# A Nanobody Against a Bacterial Luciferase-Like Domain

A glutamate projects from a strand of this target, a bacterial luciferase-like domain-containing protein, placing a negative charge between two hydrophobic side chains. The starting nanobody (VHH) met it with arginines from CDR2, while CDR1 lay against a helix and CDR3 reached a loop. All structures and binding effects described here were computed rather than measured.

Target sequence: MELGLYTFGDIHPDPRTGATVSPAQRLREILERIRLAEQVGLDYVGIGEHHRPDYAISSPSTVIAAALAQTERITVGSAVTVLSTEDPVRVHQQFSTMDLLSGGRVELLAGRGSFIESYPLFGASLDDYDALFDEKIDLLLRLDAAERTTWSGRFRAPLDDALVLPRPLD

Starting nanobody: EVQLVESGGGLVQAGGSLGLSCSASGLRVYQFTMGWYRQAPGKQREFVARIRLLFRTKYADTVKGRFTISRDNAKNTVYLQMNSLKPEDTAVYYCSSLTEDGTIYWGQGTLVTVSS

The predicted pose of the binder on its target:
């Protein structure tokens, strides 16, 4: 059985005391929990992405990279990267780099996001909700399938025989 | 309204091969973790394989090297190719989807019987 843990980095008040933890303390605690998860034999930790004041993780790739650097065996992945408001080229580069640095211990899930705060933040319109995700998934899969990509779409600049580096393991 | 429909189960002799399919509707197979689980009579459902959007697929140790999970995004279908089948692979095989909110969807299952 694959045993795993998900974390969204929430910083909600303690229901007994009303106290909250700072983002800095929450991020340190997340890394501690991932190290502990490895020590107790869990196989996976999933990192969520949110753009809200009650969550500490808006950049899953940087938290994943930090976790991979402090561990040796556990797999760490996004669950999920809000791909609709990201650049698939940058996402592929980030996760390929983590794949290489970790010896294959990174994974990626992409989604549209449970909350919509990233859309205006990154200049995307909710009128394009489905089209954004469909286009960005298509590009991400194309980038993974080939070293060089020719592509055009609605939501970013076209690529012309573009070399997107680094390539992941395998 | 999510539906997962398995097909391809049947009777096969030990050492043989069988390919299972899982046709999905109400979701895209690349959006979520797709997987295969199995349940032998009198046993708990156990993990077989999973595939995510990118990077590593994962397999149970008991099937590594013999089974391959794959995906056809255009057909919205997930596959399990099973080679070098053994009698202990006899089970009902279930397709699964784990969505971002932690909901798990299951198919009806397809029976695989491996005779000695």
């Amino acid at each position: 059985m694959e045993l795993g843990l998900y974390t969204f980095g929430d910083i909600h008040p303690d229901p007994r005391t009303g106290a909250t933890v700072s983002p800095a303390q929450r991020l340190r605690e997340i890394l501690e929990r991932i190290r502990l998860a490895e020590q107790v034999g869990l196989d996976y930790v999933g990192i969520g992405e949110h753009h809200r004041p009650d969550y500490a993780i808006s950049s899953p790739s940087t938290v994943i990279a930090a976790a991979l650097a402090q561990t040796e065996r556990i797999t760490v992945g996004s669950a999920v990267t809000v791909l609709s408001t990201e650049d698939p080229v940058r996402v592929h580069q980030q996760f390929s780099t983590m794949d290489l640095l970790s010896g294959g211990r990174v994974e990626l899930l992409a989604g549209r996001g449970s909350f919509i705060e990233s859309y205006p933040l990154f200049g995307a319109s909710l009128d394009d909700y489905d089209a954004l995700f469909d286009e960005k998934i298509d590009l991400l899969l194309r980038l993974d399938a080939a070293e060089r990509t020719t592509w055009s779409g609605r939501f970013r600049a076209p690529l012309d025989d573009a070399l997107v580096l680094p390539r992941p393991l395998d | 309204e999510v539906q997962l429909v398995e097909s391809g189960g049947g009777l096969v002799q030990a050492g043989g091969s069988l390919g299972l399919s899982c046709s999905a509707s109400g979701l895209r197979v690349y959006q979520f973790t797709m997987g295969w689980y199995r349940q032998a009579p009198g046993k708990q459902r156990e993990f077989v394989a999973r595939i995510r959007l990118l990077f590593r697929t994962k397999y149970a140790d008991t099937v590594k090297g013999r089974f391959t999970i794959s995906r056809d995004n255009a057909k919205n279908t997930v596959y399990l190719q099973m080679n070098s089948l053994k009698p202990e692979d006899t089970a009902v095989y279930y397709c699964s989807s784990l969505t971002e909110d932690g909901t798990i969807y299951w198919g009806q299952g397809t029976l695989v019987t491996v005779s000695s």

Residues are numbered sequentially along each chain, not by an antibody scheme. Each round mutated the binder and compared the result with the working design, the best variant up to that point.

## CDR3 and the neighboring loops

In round 1, calculations indicated that Gly102Leu strongly favored complex formation. This CDR3 glycine had made no stable contact, whereas leucine settled against the target's Tyr6, Phe8 and Ala79, probably covering a hydrophobic patch that glycine could not reach. Binder Gln31 also gained a hydrogen bond to target Asp134. The variant became the working design.

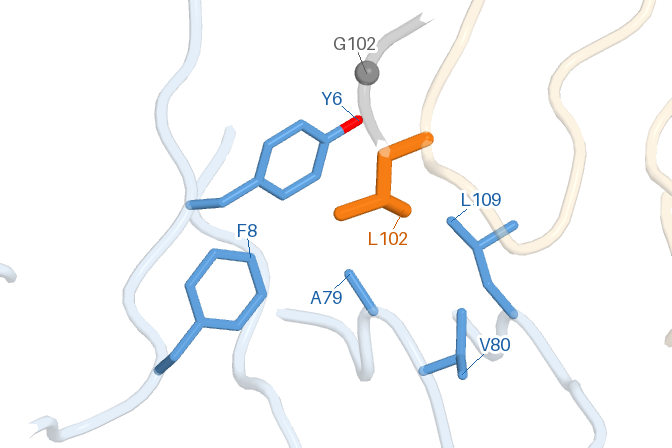
Gly102Leu near target Tyr6, Phe8 and Ala79, with the old side chain in gray, the new in orange and target residues in blue. In every panel, a dashed line is a polar contact in that particular model; the description keeps to bonds found in a majority of the models.

Round 2 tested Phe55Tyr in CDR2, and predicted affinity fell. Phenylalanine had rested against the target's Phe95, Ser96, Asp99 and Pro168, with a backbone hydrogen bond to Asp144. Tyrosine lost all of these and only grazed Leu141, suggesting that the pocket had no place for an added hydroxyl. Phe55 was retained.

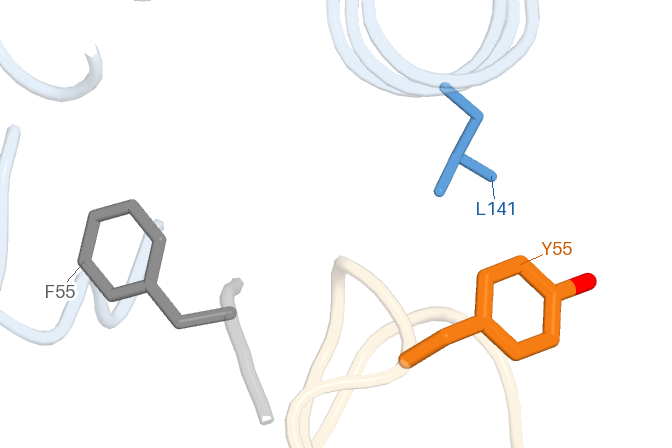
Phe55Tyr near target Leu141, with the old binder superimposed on the new pose.

Introducing Gln31Tyr and Leu54Ile in round 3 increased predicted affinity. In CDR1, tyrosine preserved glutamine's contacts with target Phe133 and Ile137 and its hydrogen bond to Asp134, while also lying against that aspartate. In CDR2, isoleucine still met target Leu108, Leu140 and Asp144, though not His92. The broader ring may have covered the helix better, but neither mutation was tested alone. Both were carried forward.

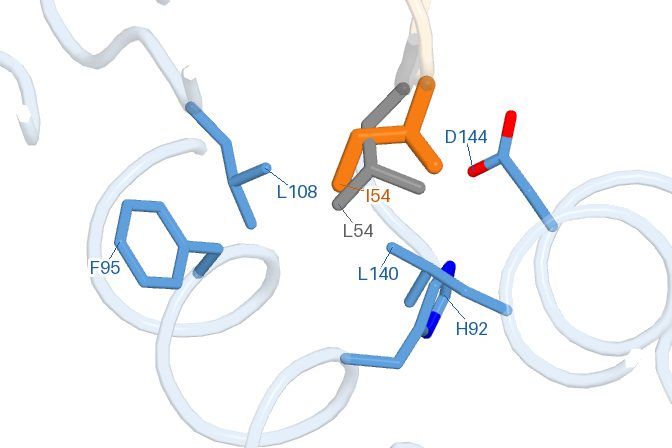
Leu54Ile among target His92, Leu108, Leu140 and Asp144.

For Arg56Lys with Leu102Ala, in round 4, the predicted change was a large loss of binding. In CDR2, lysine gave up arginine's salt bridge to target Asp99 but hydrogen-bonded to the Asp170 backbone. Alanine withdrew from target Tyr6 and Phe8 and scarcely reached Ala79. Round 1 made the shortened side chain at 102 the likelier cause. The pair was discarded.

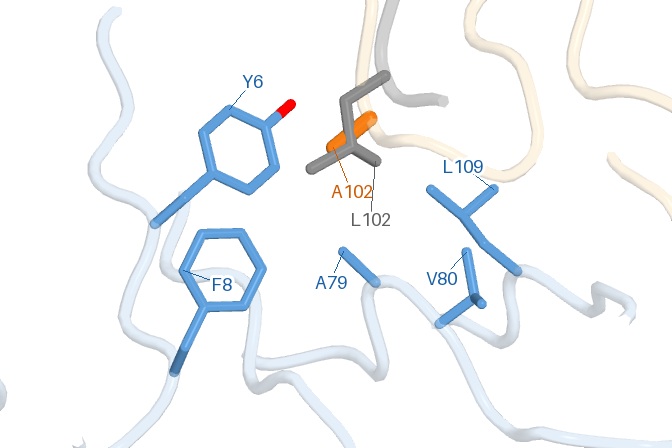
Leu102Ala beside target Tyr6, Phe8 and Ala79.

Tyr31Ile with Arg50Gln, in round 5, was expected to impair binding. Isoleucine stayed against target Phe133 and Ile137 but could not hydrogen-bond to Asp134, and the neutral glutamine in CDR2 lost a salt bridge to target Glu2. Either polar loss could have mattered, and neither mutation was kept.

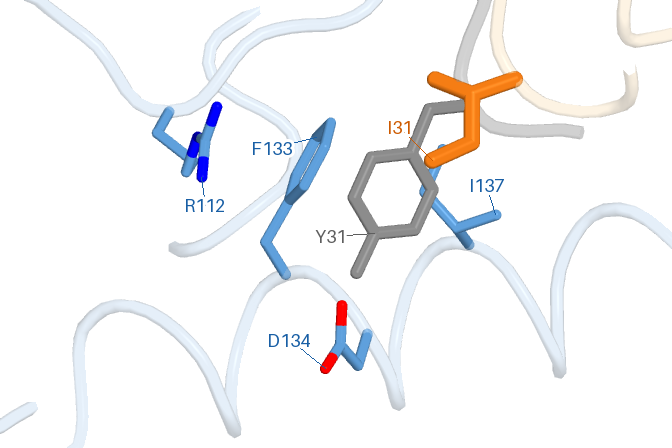
Tyr31Ile near target Phe133, Asp134 and Ile137.

## CDR2 and its surroundings

In round 6, calculations indicated that Ile54Pro with Leu102Asn strongly disfavored the complex. Proline kept isoleucine's partners, although neighboring Phe55 slipped away from target Ser96 and Asp99. Asparagine only brushed target Tyr6 and Phe8, as might be expected of a polar amide on a hydrophobic surface. Both positions may have contributed, and the working design stood.

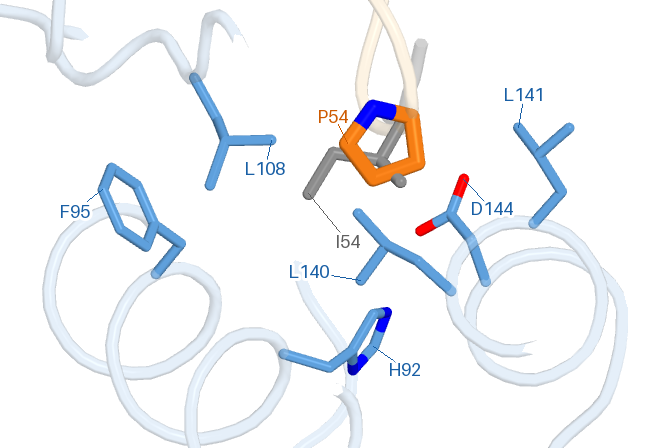
Ile54Pro near target Leu108, Leu140 and Asp144.

Round 7 tested Phe55Gly, and predicted affinity dropped sharply. Glycine vacated the pocket formed by target Phe95, Ser96, Asp99 and Pro168, leaving only a faint contact with Asp144. Filling this space evidently mattered, so phenylalanine stayed.

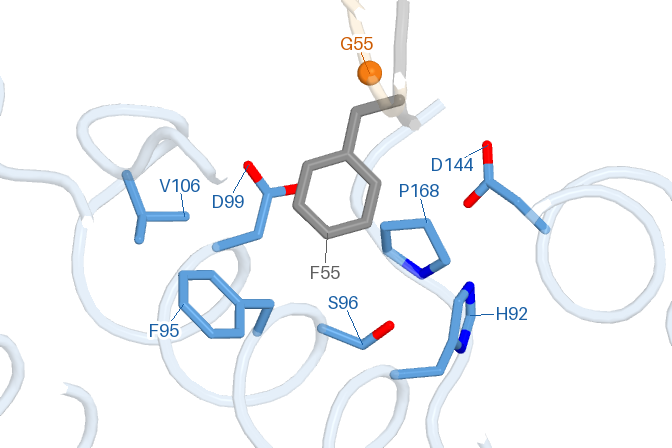
Phe55Gly amid target Phe95, Ser96, Asp99, Asp144 and Pro168.

Introducing Lys58Arg in round 8 left predicted affinity about the same. This CDR2 position exchanged a salt bridge with target Glu107 for a hydrogen bond to the Gly104 backbone, apparently an even trade. Lysine was retained.

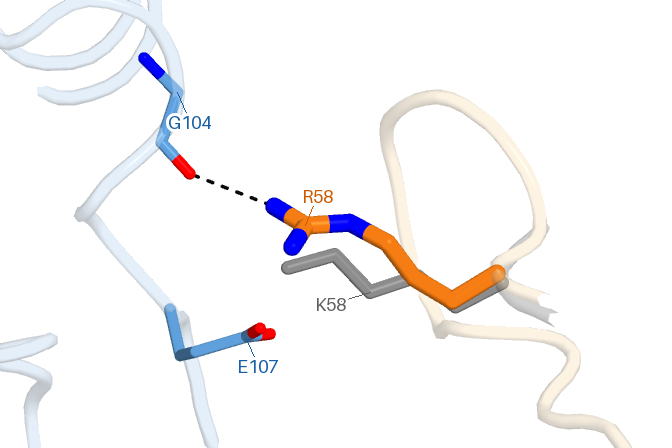
Lys58Arg near target Gly104 and Glu107.

For Thr33Pro with Thr57Pro, in round 9, the predicted change was a gain in binding. Neither threonine had held a stable contact. Pro33, in CDR1, now lay on target Leu109, while Pro57, in CDR2, still had no steady partner. Binder Phe32 also reached target Phe133, and Arg50 paired with target Glu107. Proline restricts the backbone and may have steadied either loop, though the two effects were not separated. Both entered the working design.

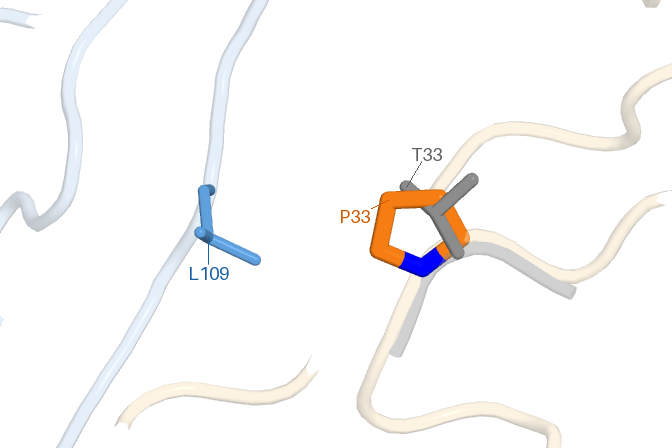
Thr33Pro beside target Leu109.

Arg52Ala with Ile54Leu, in round 10, was expected to weaken binding. Alanine removed a CDR2 salt bridge to target Glu107, while leucine kept target His92, Leu140 and Asp144 but lost Leu108. The missing charge was a plausible cause, although the return to leucine could also have contributed. The pair was set aside.

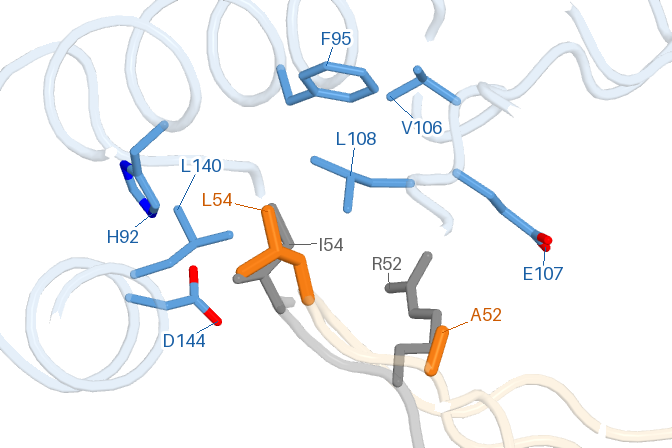
Ile54Leu and Arg52Ala near target His92, Glu107, Leu108, Leu140 and Asp144.

## The helical face and the adjoining strands

In round 11, calculations indicated that Tyr31Ser with Arg56Leu disfavored the complex. Serine lost the hydrogen bond to target Asp134 and made only glancing contact with Phe133 and Ile137, whereas leucine touched target Asp170 as arginine had. The contacts pointed mainly to serine being too short to cover the helix. Neither mutation was adopted.

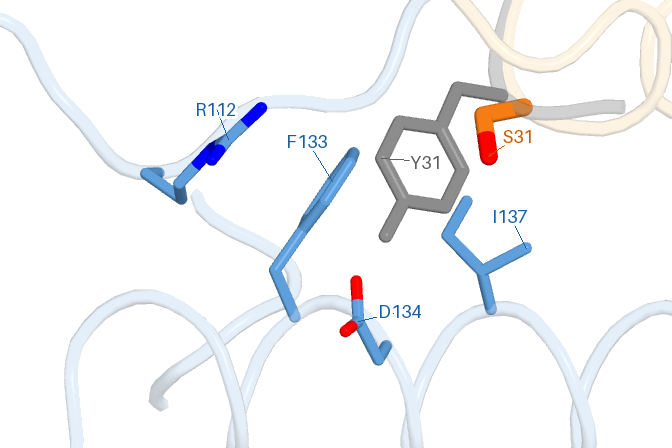
Tyr31Ser facing target Phe133, Asp134 and Ile137.

Round 12 tested Phe55Leu, and predicted affinity roughly matched the working design. Leucine lost target Phe95 and Ser96 but kept Asp99, Pro168 and the backbone hydrogen bond to Asp144. Set beside the tyrosine and glycine variants, this suggested a need for nonpolar bulk rather than aromaticity. Phe55 remained.

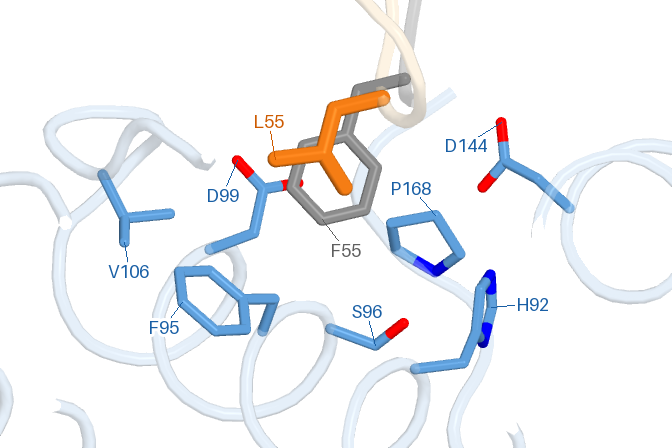
Phe55Leu amid target Phe95, Ser96, Asp99, Asp144 and Pro168.

Introducing Tyr31Arg and Phe55Gly in round 13 decreased predicted affinity. Arginine formed a salt bridge with target Asp134 and kept Ile137 but left Phe133. Glycine again emptied its pocket, this time preserving the backbone bond to target Asp144. The loss was milder than in round 7, but the working design had since changed, so arginine could not be credited. The pair was dropped.

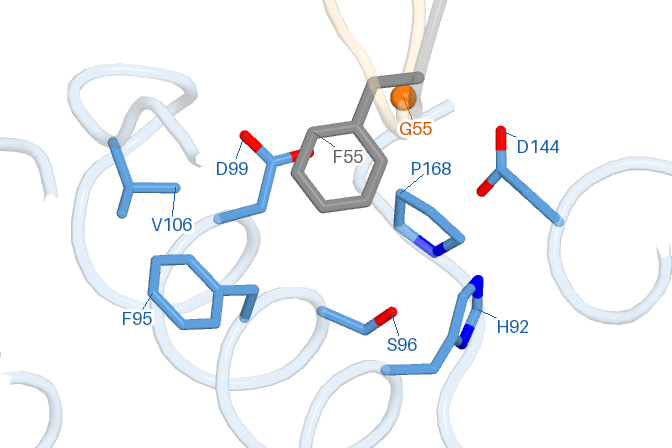
Phe55Gly near target Phe95, Asp99, Asp144 and Pro168.

For Leu98Pro, in round 14, the predicted change in binding was negligible. Leucine in CDR3 had leaned on target Leu109, which proline only skimmed, so this contact seemed to contribute little. Leucine stayed.

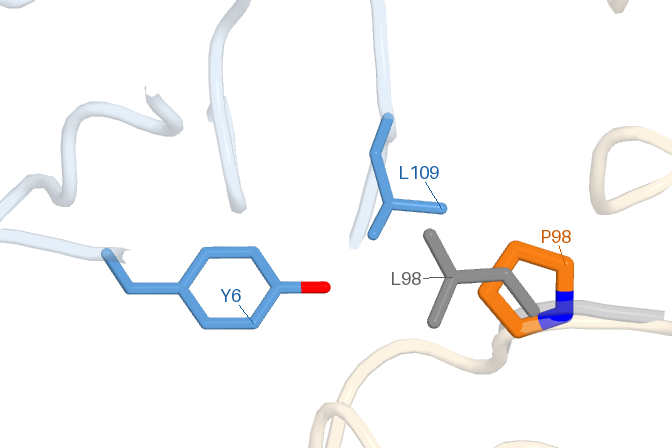
Leu98Pro near target Tyr6 and Leu109.

Tyr31Phe with Glu100Gln, in round 15, was expected to impair binding severely. Without the hydroxyl, residue 31 lost its hydrogen bond to target Asp134, and its ring held only Ile137. In CDR3, glutamine still touched target Gly111 and bonded to the Arg112 backbone, but lost glutamate's salt bridge to that arginine. Two conservative mutations had thus each removed a polar anchor, and their shares could not be distinguished. Both were rejected.

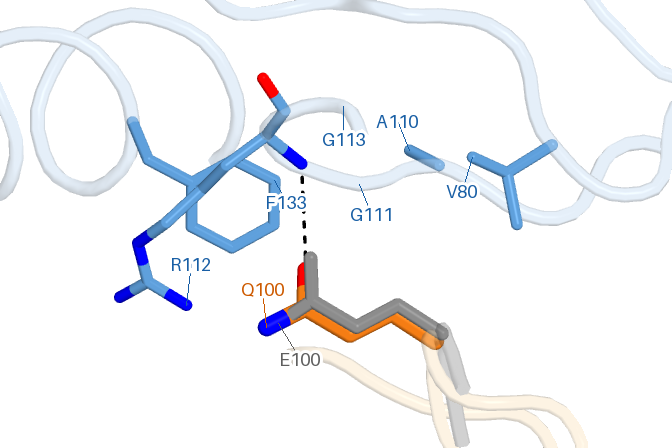
Glu100Gln beside target Gly111 and Arg112.

## CDR1 and the strand glutamate

In round 16, calculations indicated that Phe32Pro disfavored complex formation. Proline lost the aromatic contact with target Phe133, and neighboring Tyr31 let go of target Asp134, suggesting that the loop had been distorted. Phe32 was kept.

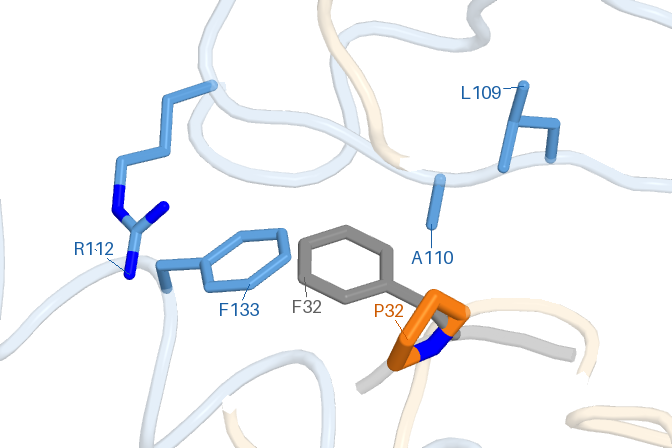
Phe32Pro near target Leu109 and Phe133.

Round 17 tested Pro33Lys with Ile54Tyr, and predicted affinity fell steeply. Lysine traded contact with target Leu109 for a salt bridge to Glu107. Tyrosine hydrogen-bonded to target His92 and Ser96 but left Leu108. The new polar bonds perhaps could not repay the lost hydrophobic contacts and the cost of accommodating larger side chains. The working design was unchanged.

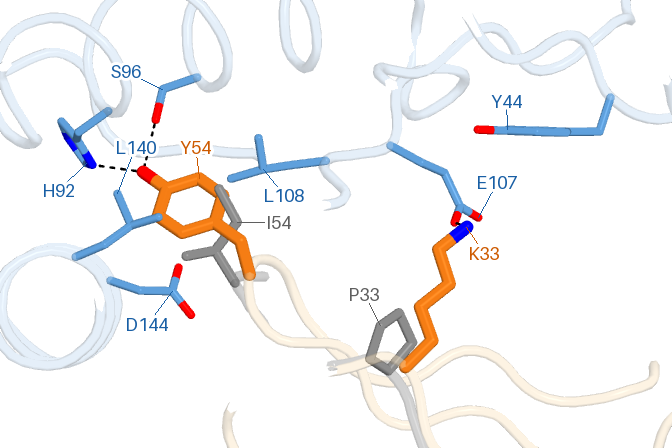
Ile54Tyr and Pro33Lys near target His92, Ser96, Glu107 and Leu108.

Introducing Tyr30Leu and Lys58Arg in round 18 left predicted affinity essentially unchanged. In CDR1, leucine kept target Leu141 but lost Ile137 and the hydrogen bond to Asp134. Arginine reproduced lysine's bonds to target Gly104 and Glu107. Position 30 therefore appeared tolerant, and neither mutation was adopted.

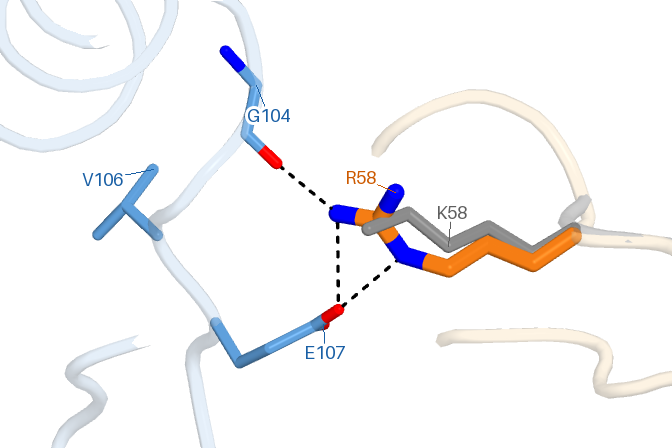
Lys58Arg beside target Gly104, Val106 and Glu107.

## What the target asks of a binder

The best design was that of round 9, carrying Gln31Tyr, Thr33Pro, Leu54Ile, Thr57Pro and Gly102Leu. It was predicted to bind far better than the starting nanobody, with a confidently modelled interface.

Final nanobody: EVQLVESGGGLVQAGGSLGLSCSASGLRVYYFPMGWYRQAPGKQREFVARIRLIFRPKYADTVKGRFTISRDNAKNTVYLQMNSLKPEDTAVYYCSSLTEDLTIYWGQGTLVTVSS

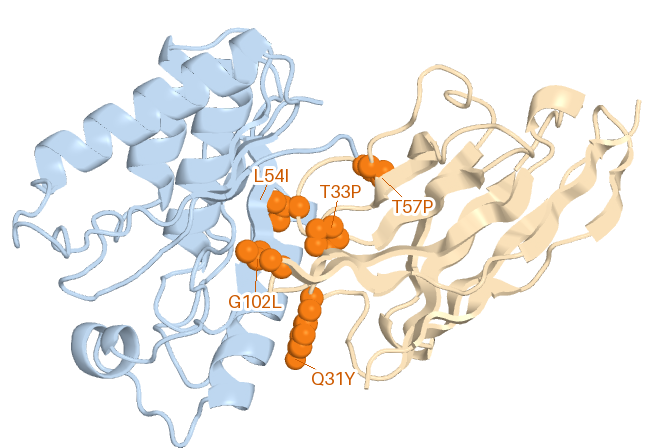
The final complex, with the target in pale blue, the binder in pale orange and side chains that differ from the start as orange spheres.

The predictions favored two hydrophobic anchors, each supported by single mutations: leucine at binder position 102, against target Tyr6, Phe8 and Ala79, and phenylalanine or leucine at 55, beside target Asp99 and Pro168. They also favored Phe32 against target Phe133. Paired mutations gave less direct support to Tyr31, which both covered the helix and bonded to target Asp134, to isoleucine at 54 near target Leu108, and to the prolines at 33 and 57.

Around these, the preferred designs matched the target's charges, with binder Arg50, Arg52 and Lys58 facing Glu107 and binder Glu100 facing Arg112. Positions 30, 58 and 98 tolerated the substitutions tried. The predictions argued against tyrosine or glycine at 55, proline at 32, small or polar residues at 102, removing established charge pairs, and exchanging hydrophobic contact for additional polar bonds.